The chemical problem at this site is that greasy and charged side chains share one surface. A binder has to cover methionine, valine and leucine without stranding the neighboring arginine, lysine and acids, which are costly to take out of water unless they get a polar partner. The target is a thioredoxin domain-containing protein from Hymenobacter, possibly just one domain of it, and the binder is a 94-residue minibinder. All the structures and binding effects here are computed estimates that would need confirming at the bench.

Target sequence: MKIIDTNDEGLRTLIHDYPRVLAKFTSSNCPICELLAPPFERFALDTTYQTTAFLRLDASENPVARKMMDTKVAPFFVSYCRGQLVECDTLRTEEEVLQMLRQLQGCTDTAAVPV

Starting binder: VDEEEEEEILEAKFKELAKKDPDLSEEFENTEDSAFSKSEDDLIELQVLLYQFARRLVKRLAKNGNIDDEEAEEDFEYVWKYAQSKIDKRFELQ

Folding the sequences together gives this model.
């Protein structure tokens, strides 16, 4: 699936349009963002993840993303399952991105909260 | 009906964890006070802030020996689910 360049408003909509969403928040002058761009695109095109939407948001155009970058080192990743946030973190390596993506693929609708 | 019962269970779990961490209530109130000034346009920021709060809480409890790593993951799920239920109610009622 082609990476979707979006913004804060689009993100709110897209998390309900796809069963799984992985969003990457980037900034300018970010070597790690550049390092992770090729593997992010490779994962998006991998048929294993064809039902996962891969989103890219630029902090300069998105107030929420910019505020998060002020307190975090870019790139910042957020994953959603069926419209609900599953995980978010600053990731620095391809393996860390893959780990978050694998956990997202294990997203099942077990719905029941253990009591 | 089921949502109300689930929220009560999640709130009870949250209060149990708060007894183990004396700073929890203040941190939650500060995060919640900041969050309630936010509009629907800030929904994603609110979700991220509360997720990170839940992760910091359980990580701190595990570091201090109050819970083990398996308990940390389960307790995180409860805290995060509770936070999500409050977000959902906040924006559905507005």
């Amino acid at each position: 699936m082609k990476i979707i360049d979006t913004n804060d408003e689009g993100l709110r909509t897209l998390i309900h349009d796809y069963p799984r969403v992985l969003a990457k928040f980037t900034s300018s002058n970010c070597p790690i963002c550049e390092l992770l761009a090729p593997p992010f695109e490779r994962f998006a095109l991998d048929t294993t993840y064809q039902t996962t939407a891969f989103l890219r948001l630029d902090a300069s155009e998105n107030p929420v993303a910019r505020k998060m970058m002020d307190t975090k080192v870019a790139p910042f990743f957020v994953s959603y399952c069926r419209g609900q946030l599953v995980e978010c973190d600053t990731l620095r390596t391809e393996e860390e991105v893959l780990q978050m993506l694998r956990q997202l693929q294990g997203c099942t609708d077990t719905a029941a909260v253990p009591v | 009906v089921d949502e109300e019962e689930e929220e009560e269970i999640l709130e009870a779990k949250f209060k149990e964890l708060a007894k183990k961490d004396p700073d929890l209530s203040e941190e939650f109130e500060n995060t919640e006070d900041s969050a309630f000034s936010k509009s629907e346009d800030d929904l994603i920021e609110l979700q991220v802030l509360l997720y990170q709060f839940a992760r910091r809480l359980v990580k701190r409890l595990a570091k201090n020996g109050n819970i083990d790593d398996e308990e940390a993951e389960e307790d995180f799920e409860y805290v995060w689910k509770y936070a999500q239920s409050k977000i959902d109610k906040r924006f559905e009622l507005q």

The starting binder has no reliable modelled position on the target. Each mutant is built on, and compared with, the best design so far, which I call the baseline. Residues are the binder's unless marked as the target's.

The binder bearing E6→R/D41→L is predicted to outperform the starting sequence, and it becomes the baseline. R6, in helix 1, lies against target V113, where its long aliphatic stem suits a nonpolar neighbor. L41, in a loop, finds no lasting partner. Both changes remove negative charge from a very acidic binder, which may help, but their effects can't be separated.

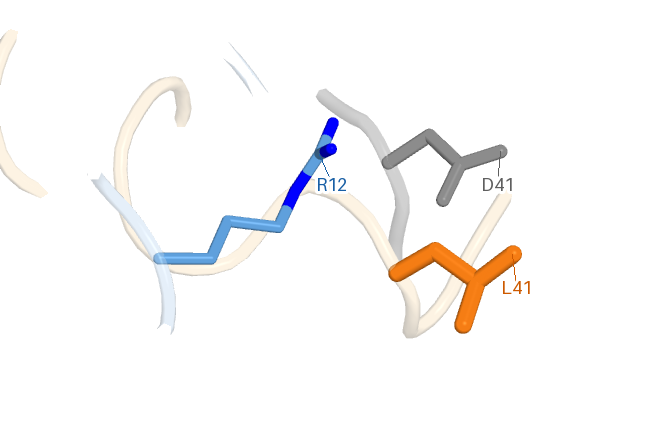
D41→L near target R12, with the old side chain in gray, the new one in orange and the target in blue. Throughout, dashed lines are the polar contacts of just the one model drawn; the text follows the consensus of the predictions, so the two can differ.

When introduced into this binder, K81→A improves predicted binding, so it is carried forward. K81, in helix 4, rested on target A111, whereas the alanine only grazes target V113. The gains are in helix 3, where L49 now meets target D70 and R56 forms a salt bridge with it. Removing the long lysine may let the binder seat itself better.

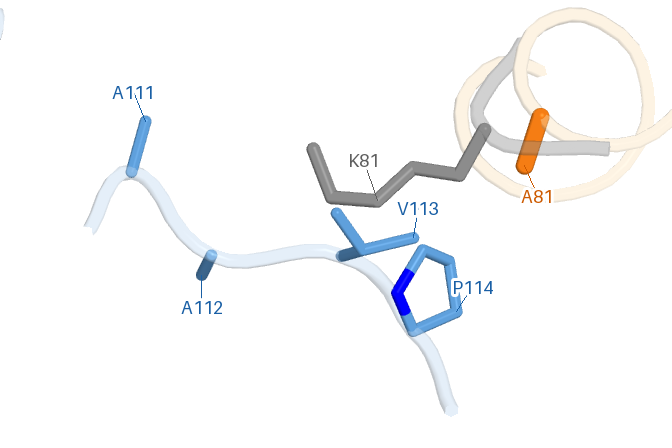
K81→A beside target A111, A112, V113 and P114.

The D42→Y/E45→K/Y51→F mutant is modelled as a far worse binder than the baseline, with no dependable placement on the target. Loop residue D42 had paired with target R12 and touched target V64. In helix 3, E45 lay against target K67, and Y51 covered target L85, E87 and C88. Losing two acids beside basic residues is a plausible cause, though the missing tyrosine hydroxyl could also matter.

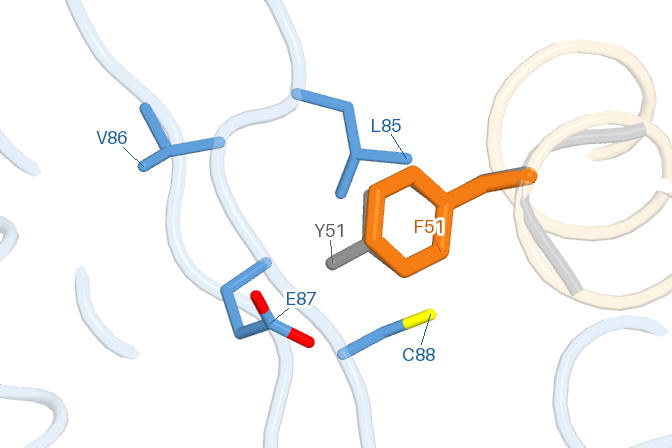
Y51→F with target L85, V86, E87 and C88.

The L10→I/W80→F mutant probably binds worse, going by the prediction. In helix 1, I10 reaches target V113 where the leucine had no regular contact, and in helix 4, F80 still sits on target L85. Y78 and A81 also pick up target V113, but Q52 comes away from target F76 and C88. Extra contact near the target's C-terminus seems a poor trade for contact with its strands.

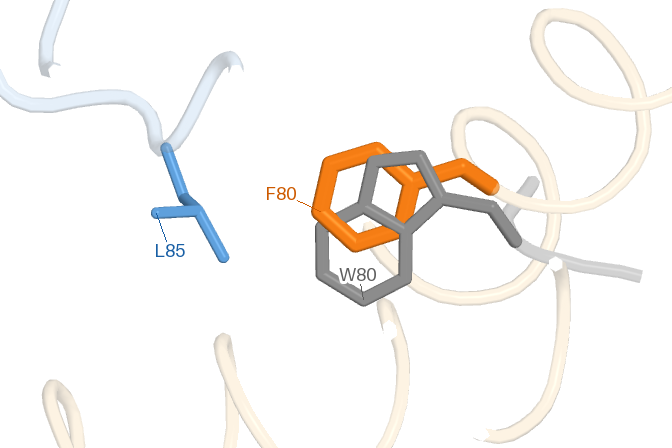
W80→F next to target L85.

As for S37→A/I44→S/E77→A, the binder ends up binding far better in the model, and this is the new baseline. Position 37, in helix 2, stays off the target, and the alanine at 77, in helix 4, only brushes target P114, which the glutamate leaned on. I44, in helix 3, had contacted target L11, R12, V64 and M68, while serine just skims target I15.

Meanwhile, E40 gains a backbone hydrogen bond to target R12 and E45 gains a salt bridge with it, as D42 leaves target V64 and E45 leaves target K67. My guess is that the isoleucine kept these polar groups from the arginine, but no mutant tests it alone.

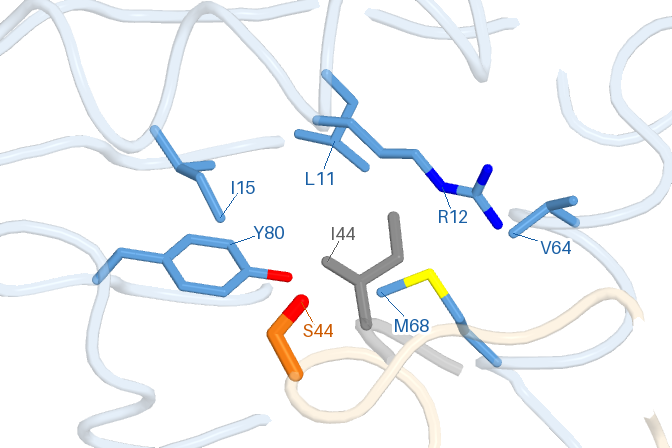
I44→S among target L11, R12, I15, V64, M68 and Y80.

The binder bearing D42→E is predicted to perform about like the baseline, which stays in place. Glutamate keeps the salt bridge to target R12 and adds some contact with that residue. A loop facing a flexible arginine can apparently accommodate an acid of either length.

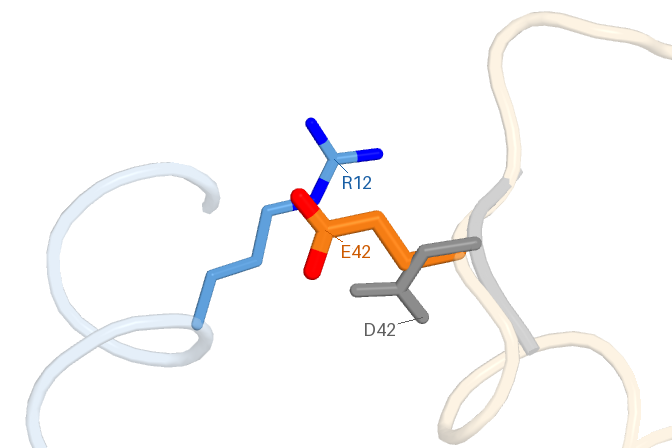
D42→E facing target R12.

Introducing I9→T/D42→E/L49→I impairs predicted binding. E42 again holds target R12, and since that change was neutral alone, suspicion falls on the other two. T9, in helix 1, loses the isoleucine's contact with target V115, and V1 and R6 lose theirs too. I49 touches target K67 instead of target M68 and D70, perhaps because a β-branched side chain cannot follow leucine's path.

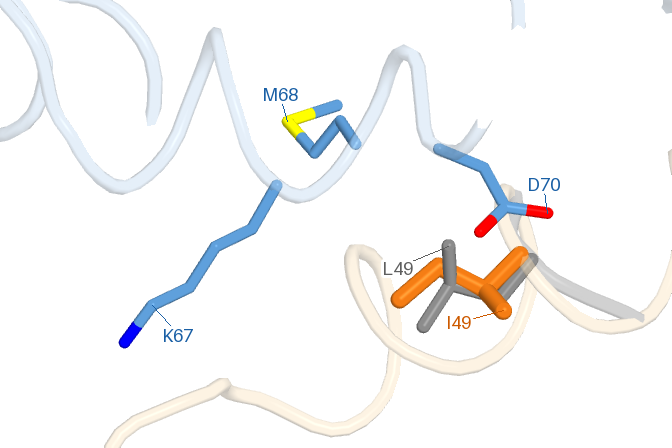
L49→I with target K67, M68 and D70.

The Q52→N mutant comes out as a worse predicted binder than the baseline. Q52, in helix 3, hydrogen-bonds to the backbone of target M68 while lying against target F76 and C88. Asparagine keeps the bond and the phenylalanine but, one methylene shorter, misses the cysteine. R6 gains a hydrogen bond to target V115, and Q47 engages target Q84 and L85, without making up the difference. Reach appears to matter at 52.

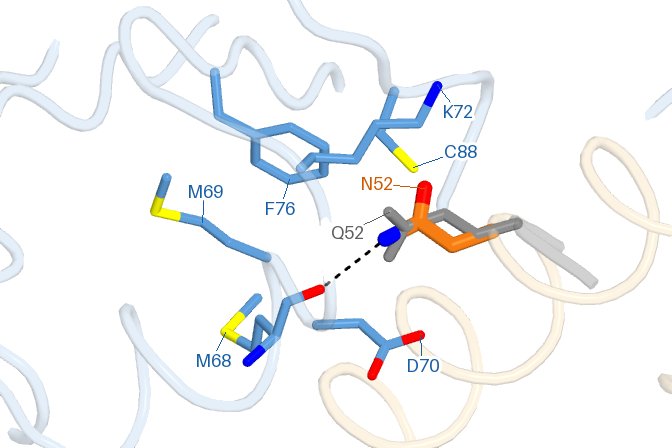
Q52→N amid target M68, M69, D70, K72, F76 and C88.

The V1→A/Q52→K mutant is expected to bind far worse, and it cannot be placed reliably. V1, at the binder's N-terminus, had touched target V115. Lysine at 52 has length, but it replaces a neutral amide with a positive charge where the glutamine met target M68, F76 and C88. That looks the likelier culprit, although the changes aren't tested separately.

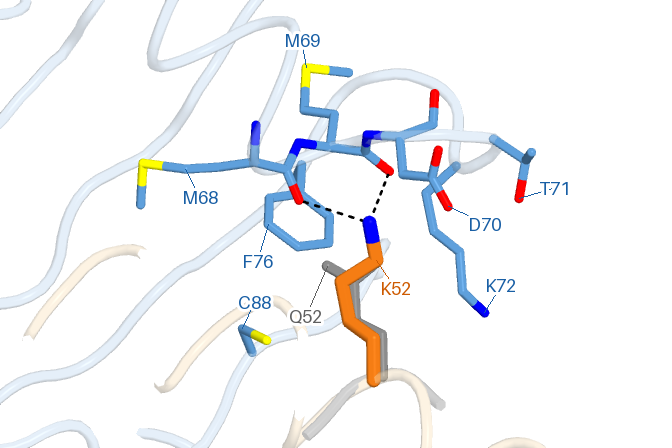
Q52→K amid target M68, M69, D70, T71, K72, F76 and C88.

With A12→E/T31→S/F53→A, the binder ends up with better predicted binding, and it takes over as the baseline. These positions, in helices 1, 2 and 3 respectively, make no consistent contact with the target before or after. Q47 settles onto target L85 and V1 leaves target V115, but the contacts don't really explain the gain.

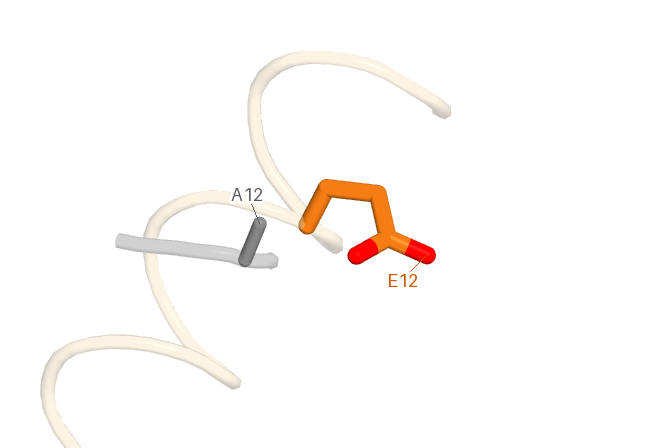
A12→E, with no target residue close enough to draw.

The binder bearing K20→L/D42→E/Q52→N is predicted to underperform the baseline by a wide margin. Position 20, in helix 1, is off the interface either way, and E42 retains the salt bridge to target R12. N52 again loses target C88, while S44 gains contact and a backbone hydrogen bond with target Y80. The drop exceeds that of Q52→N alone on the earlier baseline, and the contacts don't say why.

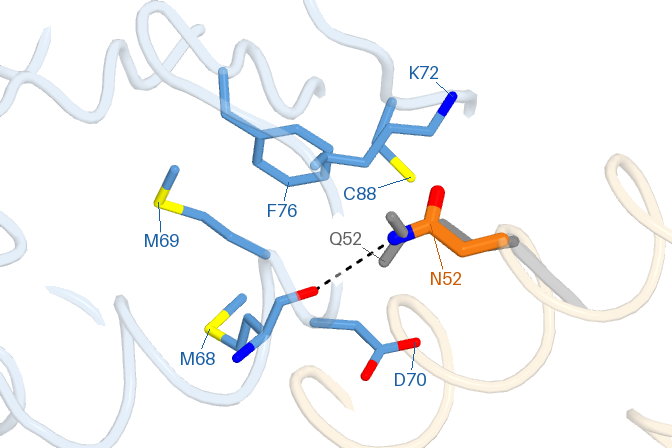
Q52→N in this triple mutant, with target M68, M69, D70, K72, F76 and C88.

When introduced together, L41→I/E45→Q/Y51→V sharply impair modelled binding. The binder shifts on the target, and I41 loses the leucine's faint touch on target R12 and V64. E45 had salt-bridged target R12 and lain across target V64 and M68, but neutral Q45 touches only target K67. V51 keeps target L85 without reaching target E87 or C88.

E40 also loses its links to target R12 and K67, and R6 leaves target V115. New contacts, including a salt bridge from R55 to target E87, don't compensate. Both the charge at 45 and the ring at 51 may help hold the binder in register.

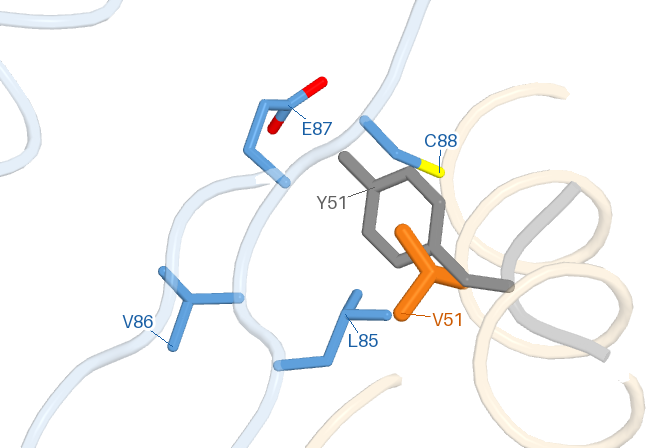
Y51→V with target L85, V86, E87 and C88.

The R6→D/Q47→M/L49→F mutant is a far worse binder than the baseline by prediction, with no credible binding geometry. R6 had lain along target V115 and hydrogen-bonded to its backbone. That valine ends the chain shown, so an aspartate could be repelled by its terminal carboxylate. Q47 had rested on target L85, and L49 on target M68 and D70, where a rigid ring may not fit. Any of these could be responsible.

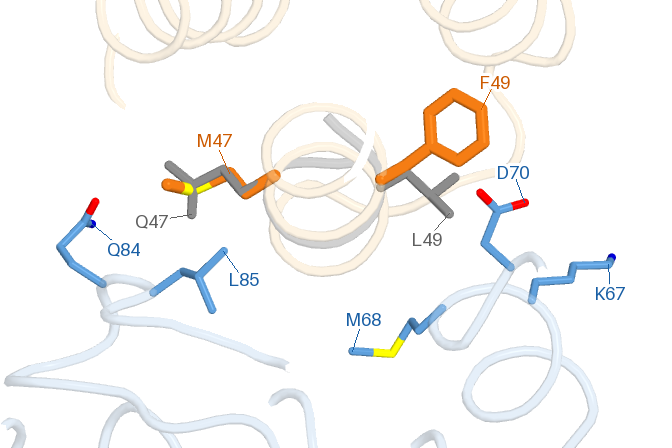
L49→F and Q47→M laid onto the earlier design's pose, with target K67, M68, D70, Q84 and L85.

The R56→E mutant probably binds far worse, according to the model. This single change turns the partner of target D70 into a like charge, and E56 makes no stable contact. I9 and L10 also lose target V115, and Y78 loses target P114. The salt bridge seems to help position the whole binder, though a charge reversal can't distinguish lost attraction from added repulsion.

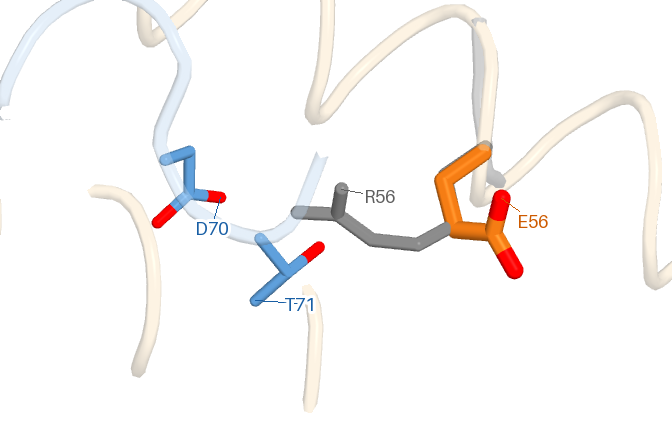
R56→E opposite target D70 and T71.

As for W80→F on its own, the binder ends up with weaker predicted binding. Tryptophan sits firmly on target L85, whereas phenylalanine only just reaches target L85 and A111. The larger indole presumably covers the leucine better, which suggests this change also contributed when it was paired with L10→I.

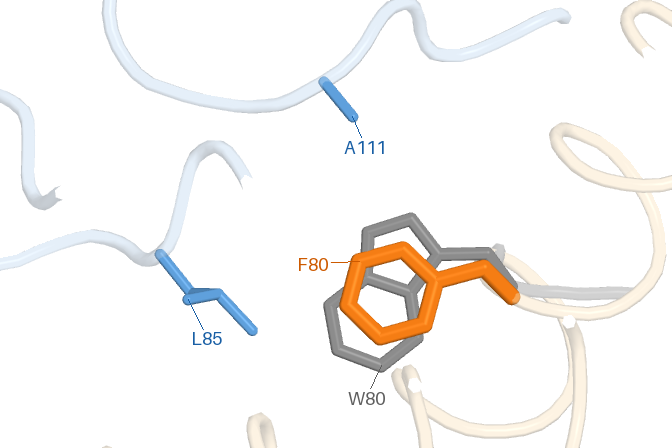
W80→F between target L85 and A111.

The binder bearing E40→W/E45→K is predicted to fall far below the baseline, and it finds no settled position. Loop residue E40 had supplied a backbone hydrogen bond to target R12 and a salt bridge to target K67. Tryptophan cannot make that salt bridge, and K45 puts a positive charge where target R12 had an acidic partner. Both are plausibly poor matches for this basic patch.

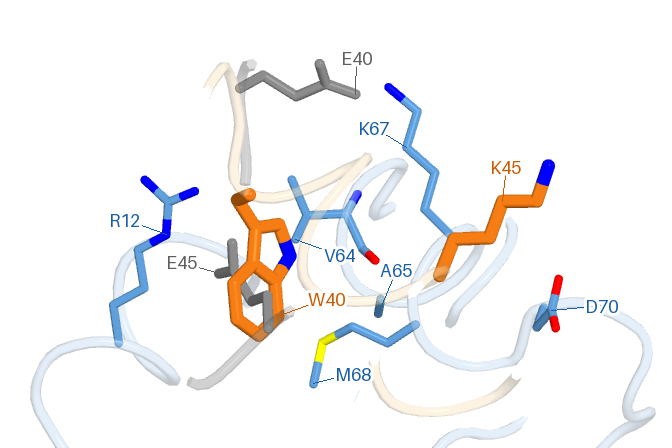
E40→W/E45→K laid onto the earlier design's pose, with target R12, V64, A65, K67, M68 and D70.

Introducing E40→Y/Q52→V severely impairs predicted binding, again leaving no trustworthy placement. Tyrosine removes the charge that paired with target K67. Valine cannot make glutamine's side-chain hydrogen bond to target M68, and is probably too short to span target F76 and C88. The blame can't be divided between them.

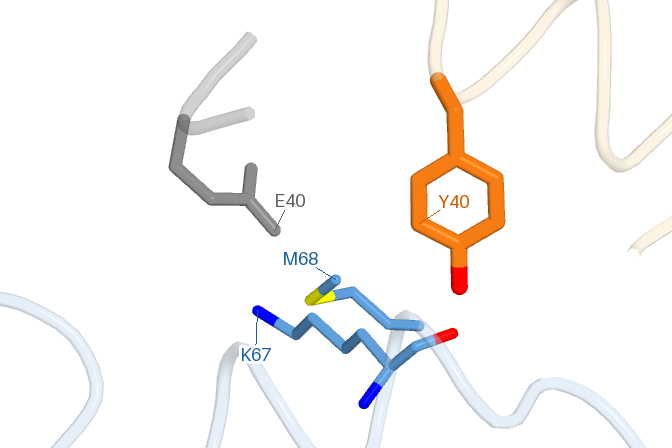
E40→Y laid onto the earlier design's pose, with target K67 and M68.

The best design overall is the baseline that A12→E/T31→S/F53→A produced, which also carries E6→R/D41→L, K81→A and S37→A/I44→S/E77→A. It is predicted to bind far better than the start, with a confidently modelled interface.

Final binder: VDEEEREEILEEKFKELAKKDPDLSEEFENSEDSAFAKSELDLSELQVLLYQAARRLVKRLAKNGNIDDEEAEEDFAYVWAYAQSKIDKRFELQ

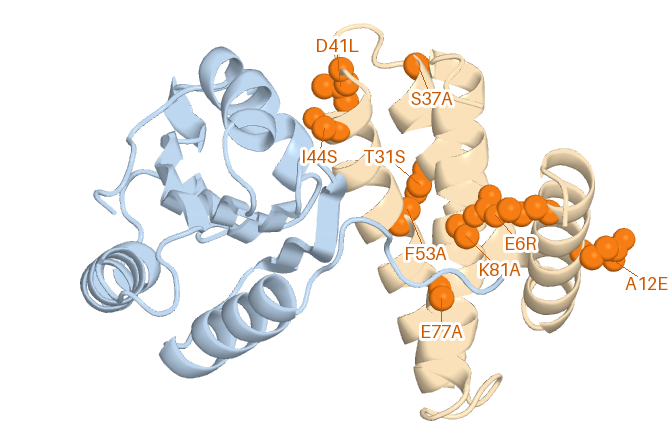
The whole final complex, with the target in pale blue, the binder in pale orange and side chains that differ from the start as orange spheres.

For this target, the predictions favor a mostly nonpolar center on helix 3 with matched charges on either side. In that center, V48 lies on target M68, F76 and L85, L49 on target M68 and D70, and Y51 across target L85, E87 and C88. Position 52 does best with glutamine, which both bonds to the backbone of target M68 and reaches target C88. Target L85 is also covered by Q47 and by W80, where tryptophan is preferred to phenylalanine.

On one side, the predictions favor acids at 40, 42 and 45 facing target R12 and K67, with either aspartate or glutamate at 42. On the other, they favor arginine at 56 for target D70. R6, I9 and L10 hold target V115, and A77 and Y78 meet target P114, although contacts at a chain end deserve some caution. Small residues suit 81 and, on evidence from combined changes only, 44 and 77.

The clearest things to avoid are an acid at 56, a shorter amide at 52 and a smaller ring at 80. Lysine at 45 or 52, an aromatic at 40 and replacements for L49 or Y51 also look unfavorable in the predictions, though each appears only alongside other changes.